# Mutating a nanobody against a probable thymidylate kinase

The starting design was a 116-residue nanobody set against a mostly helical patch of its target, a probable thymidylate kinase. All structures here were computed rather than measured, so read every effect on binding as a prediction.

Target sequence: MPKGFFIVFEGIDGSGKTTQSKLFSDFFSKKGKQVIWTKEPTDGDIGSLLSNKYLKEVDLPIVDALLFAADREEHLKKTVIPALSQGKIVISDRYYHSTLAYQQAQGLELKWLLELNKNFIKPDLTIIIDLEPEIAIERIEKDKKRKIEDRKKFEKLEFLKKVRKNFLDLSKVLKDEKIVVINGNKGKEEVFEAILKEIKKILF

Starting nanobody: QVQLVESGGGLVQPGGRLRLSCAASGFTGRIPLMQWYRQSPGTERELVAAIIGSGDYTDYGDSVKGRFTISRDNAKTTVYLEMNSLKPEDTATYYCSAYSLKGDYWGRGTQVTVSS

Numbering runs sequentially along each chain, not by an antibody scheme. The nanobody's Pro32, Leu33, Ile52, Tyr99 and Leu101 covered a hydrophobic surface formed by target Leu23, Phe27, Phe192 and Leu196. Around it, binder Arg30, Asp56 and Asp104 made salt bridges with target Glu193, Lys197 and Lys31, respectively. Binder Gln35 hydrogen-bonded to target Lys31, and binder Tyr57 lay against target Lys200. Each round mutated the baseline, meaning the best nanobody so far.

Round 1. Gly53 to Ala and Asp56 to Glu, both in CDR2, made the modelled interaction far weaker. Gly53 had only grazed target Glu193, while Asp56 had paired with target Lys197. The longer acid may have fitted that pairing poorly, but the variant could not be placed reliably, so the cause remained open. The baseline stayed.

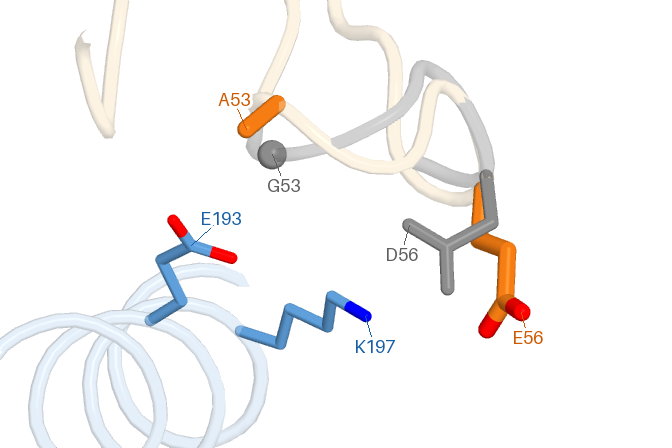
Gly53 to Ala and Asp56 to Glu are laid onto the earlier pose, with old side chains gray, new ones orange, and target Glu193 and Lys197 blue. In every panel, a dashed line is a polar contact in that particular model; the text counts only contacts that most of the models share.

Round 2. With Pro32 to Leu in CDR1 and Gly53 to His in CDR2, the nanobody was more likely to bind, by the model. Proline had touched target Phe192 and Glu193, whereas leucine met Phe192 and Glu189. His53, like glycine, hardly reached target Glu193. Elsewhere, binder Arg30 left target Glu190, but framework Leu47 gained target Leu203 and Phe204, and binder Ala50 also reached Phe204. The wider hydrophobic contact plausibly helped, though neither mutation was tested alone. Both entered the baseline.

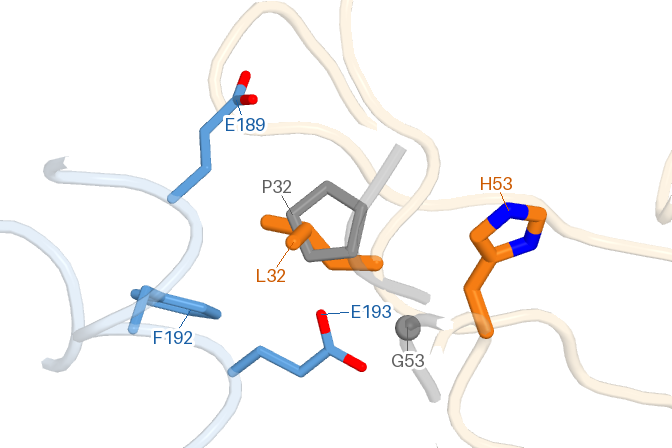
Pro32 to Leu and Gly53 to His are shown with target Glu189, Phe192 and Glu193.

Round 3. Gln35 to Trp in CDR1 and Asp59 to Ile in CDR2 weakened the modelled interaction. Tryptophan traded a hydrogen bond to target Lys31 for packing against Phe27, Lys31 and Leu203. Ile59 kept target Phe204 and added Leu203. Binder Ser97 picked up a hydrogen bond to target Lys31, but binder Leu47, Ala50 and Ile52 lost target Leu203, Phe204 and Leu196, respectively. The added bulk may have displaced existing packing. Neither mutation was kept.

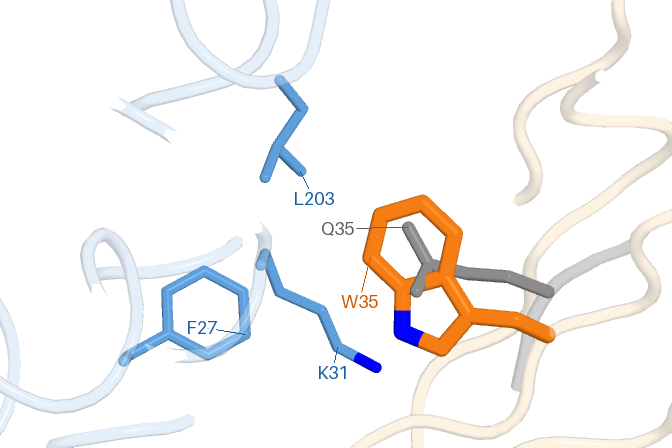
Gln35 to Trp is shown with target Phe27, Lys31 and Leu203.

Round 4. Asp104 to Glu in CDR3 left the modelled interaction about the same. The salt bridge to target Lys31 survived, although contact with target Lys30 went, as did binder Tyr99's contact with Lys31. Either acid apparently served here, and the baseline kept Asp104.

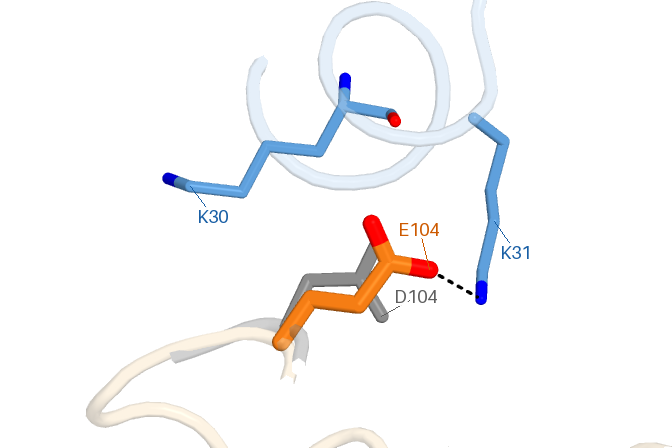
Asp104 to Glu appears beside target Lys30 and Lys31.

Round 5. Arg30 to Tyr, Leu32 to Val and Asp59 to Asn made binding less likely, by the model. Tyr30 replaced the salt bridge to target Glu193 with a hydrogen bond and added contact with Glu190. Val32 kept leucine's partners and also touched target Glu193, while Asn59 stayed on target Phe204. Binder Ile52 lost target Leu196. The missing charge pair was one possible cause among several, and the set was dropped.

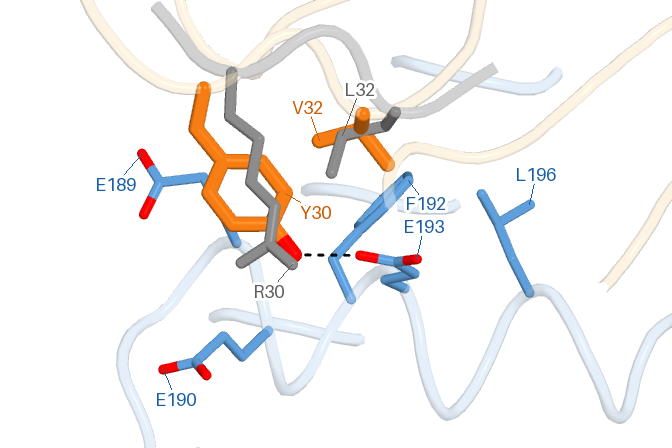
Arg30 to Tyr and Leu32 to Val are shown with target Glu189, Glu190, Phe192, Glu193 and Leu196.

Round 6. Arg30 to Tyr, on its own, gave a weaker modelled interaction. The ring still rested on target Glu189, but the salt bridge to Glu193 was gone. A flexible, positive side chain probably suited this acidic stretch better than a bulky neutral ring. Arg30 remained.

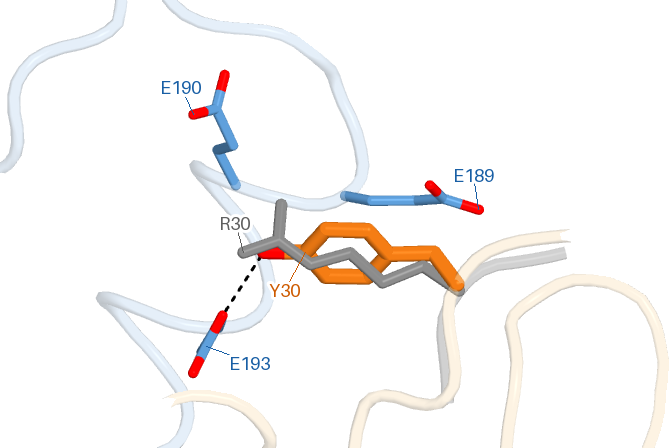
Arg30 to Tyr appears with target Glu189, Glu190 and Glu193.

Round 7. After Gly29 to Leu in CDR1 and Asp104 to Glu, the nanobody was less likely to bind, by the model. Glu104 behaved as in round 4, where it had made little difference, which pointed to Leu29. The contacts offered no explanation, since both glycine and leucine only brushed target Glu189. The loop may have needed glycine's backbone freedom. The baseline was unchanged.

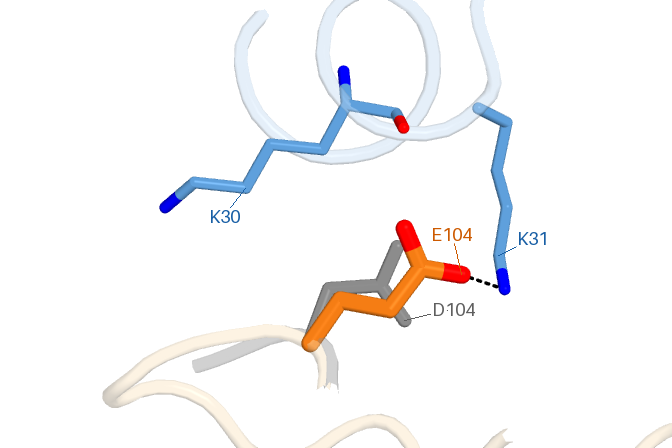
Asp104 to Glu is drawn with target Lys30 and Lys31.

Round 8. Ile52 to Val, Ser54 to Lys and Tyr57 to Phe, all in CDR2, greatly weakened the modelled interaction. In the baseline, Ile52 lay against target Glu193, Leu196 and Lys197, Ser54 hydrogen-bonded to target Glu193, and Tyr57 leaned on target Lys200. The variant had no dependable pose and was discarded. Shortening a hydrophobic side chain or adding positive charge near the target's lysines could each have hurt.

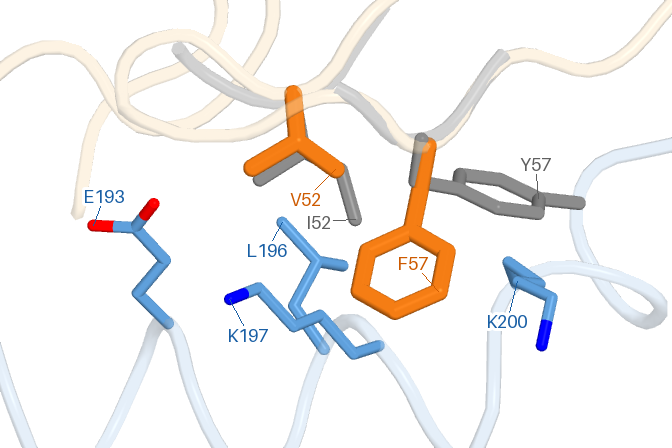
Ile52 to Val and Tyr57 to Phe are laid onto the earlier pose beside target Glu193, Leu196, Lys197 and Lys200.

Round 9. Leu32 to Tyr in CDR1 and Leu101 to Asn in CDR3 left the nanobody far less likely to bind, by the model. Both leucines had touched target Glu189 and Phe192, and Leu101 had also reached target Leu23 and Lys188. No trustworthy placement emerged. Tyrosine may have crowded the site, or polar asparagine may have covered it poorly. Both leucines stayed.

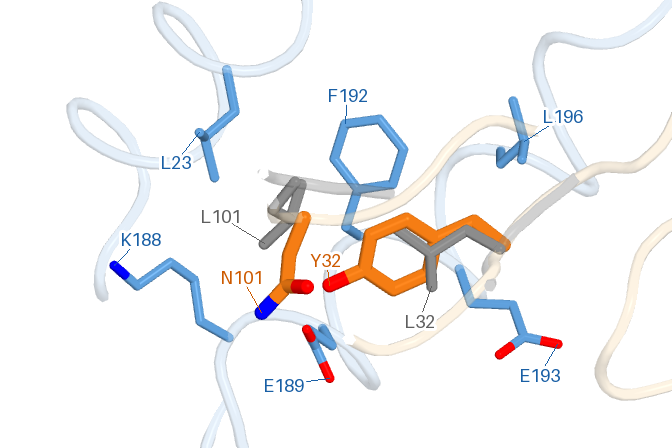
Leu32 to Tyr and Leu101 to Asn are laid onto the earlier pose, with target residues including Leu23, Lys188, Glu189 and Phe192.

Round 10. With Leu33 to Val in CDR1 and Tyr57 to Lys in CDR2, the modelled interaction got much weaker. Leu33 had spanned target Phe27 and Leu196, which the shorter valine might not do. Lys57 would have brought a like charge near target Lys200. Without a reliable pose, both explanations were conjecture, and the baseline held.

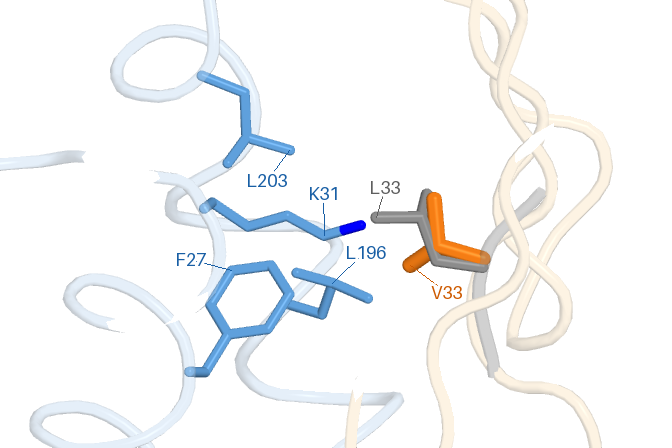
Leu33 to Val is laid onto the earlier pose among target Phe27, Lys31, Leu196 and Leu203.

Round 11. Tyr57 to Glu strengthened the modelled interaction. Where tyrosine had simply rested on target Lys200, glutamate formed a salt bridge with it and also touched target Lys197. Binder Asp59 gained contact with target Lys200, and binder Ser97 gained a hydrogen bond to target Lys31. Matching this lysine-rich stretch with a negative charge was the likely benefit. Glu57 joined the baseline.

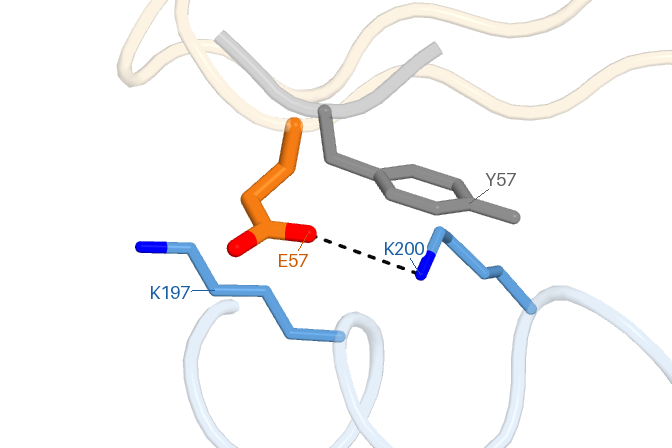
Tyr57 to Glu is shown with target Lys197 and Lys200.

Round 12. Ala50 to Leu, His53 to Gly and Asp59 to Ala, all in CDR2, made binding more likely, by the model. Leu50 kept target Phe204 and extended to Lys200. Ala59 touched the same pair but gave up target Lys201. Returning to Gly53 lost a backbone hydrogen bond to target Glu193 that the baseline had by then, while binder Glu57 added packing against target Lys200. A more hydrophobic surface around target Phe204 may have helped, although the mutations were not separated. All three were carried forward.

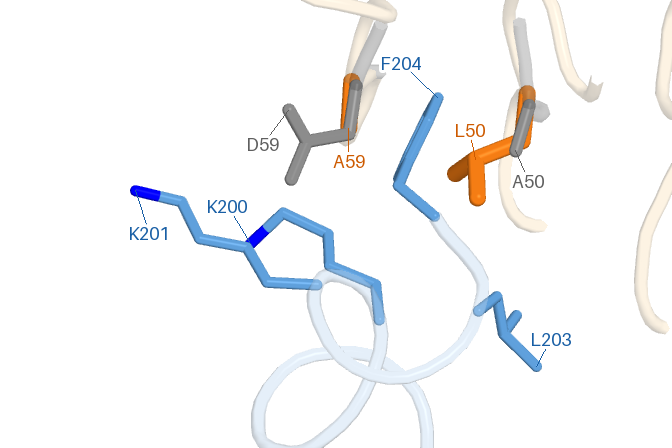
Ala50 to Leu and Asp59 to Ala appear with target Lys200, Lys201, Leu203 and Phe204.

Round 13. Ser54 to Tyr in CDR2 left the nanobody about as likely to bind, by the model. Serine's hydrogen bonds to target Glu193 disappeared, tyrosine found no lasting partner, and binder Leu32 lost a contact with that same glutamate. Those bonds apparently contributed little overall. The baseline retained Ser54.

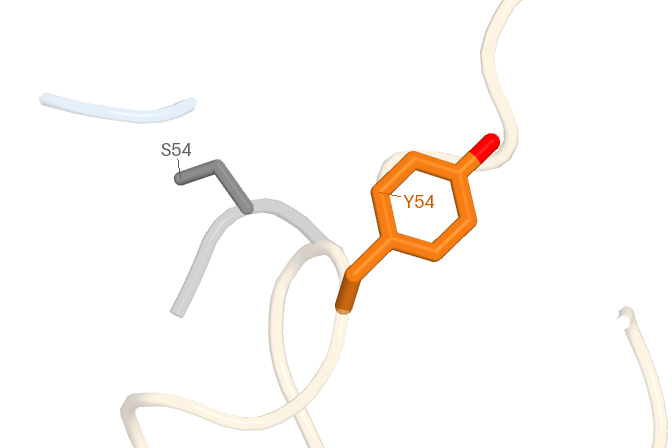
Ser54 to Tyr is shown with the old binder laid onto the new pose and no target residue near enough to draw.

Round 14. Leu32 to Ile in CDR1 made no clear difference to the modelled interaction. Both isomers touched target Glu189, Phe192 and Glu193, suggesting that branching mattered little at this size. Leu32 stayed.

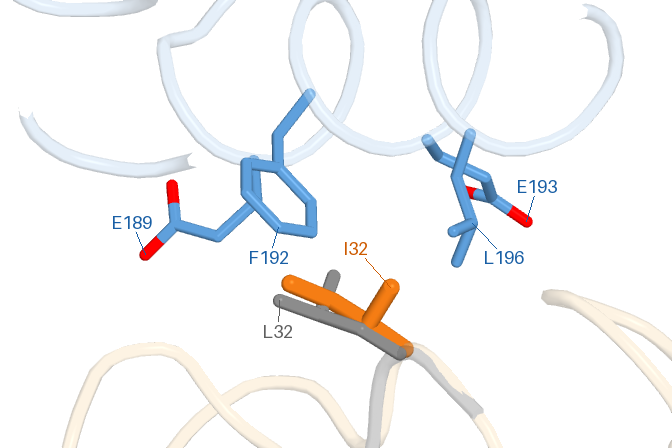
Leu32 to Ile appears with target Glu189, Phe192, Glu193 and Leu196.

Round 15. After Arg30 to His in CDR1, the modelled interaction was essentially unchanged. Histidine kept contact with target Glu189 and exchanged the salt bridge to Glu193 for a hydrogen bond. A salt bridge therefore seemed dispensable here, and tyrosine's poorer showing may have reflected its size or geometry. The baseline kept Arg30.

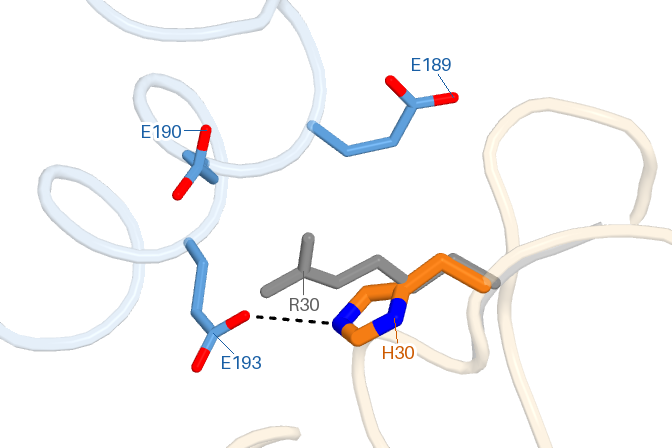
Arg30 to His is drawn with target Glu189, Glu190 and Glu193.

The best design came from round 12 and was far more likely to bind than the start, by the model. Its net mutations were Pro32 to Leu, Ala50 to Leu, Tyr57 to Glu and Asp59 to Ala.

Final nanobody: QVQLVESGGGLVQPGGRLRLSCAASGFTGRILLMQWYRQSPGTERELVALIIGSGDETAYGDSVKGRFTISRDNAKTTVYLEMNSLKPEDTATYYCSAYSLKGDYWGRGTQVTVSS

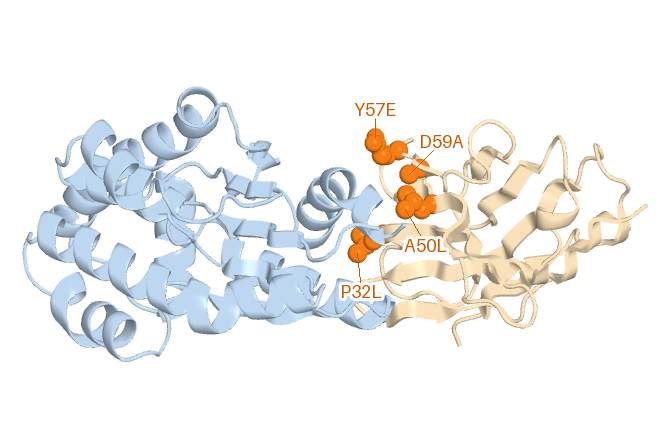
The whole final complex is shown with the target pale blue, the binder pale orange, and side chains that differ from the start as orange spheres.

For this target, the predictions favor hydrophobic coverage bordered by complementary charges. Binder Leu32, Leu33, Ile52, Tyr99 and Leu101 cover the surface around target Phe27, Phe192 and Leu196, with isoleucine also acceptable at 32. Binder Leu47, Leu50 and Ala59 extend that coverage to target Phe204. At the rim, the predictions favor glutamate at binder position 57 facing target Lys200, either acid at 104 facing target Lys31, and arginine or histidine at 30 facing target Glu193. Binder Gln35 and Ser97 supply hydrogen bonds to target Lys31, while those from binder Ser54 appear optional.

The predictions disfavor tyrosine at binder position 30 and probably leucine at 29. Less certainly, because these mutations came in groups, they argue against large rings at 32 or 35, shorter side chains at 33 or 52, a longer acid at 56, lysine at 54 or 57, and a polar residue at 101.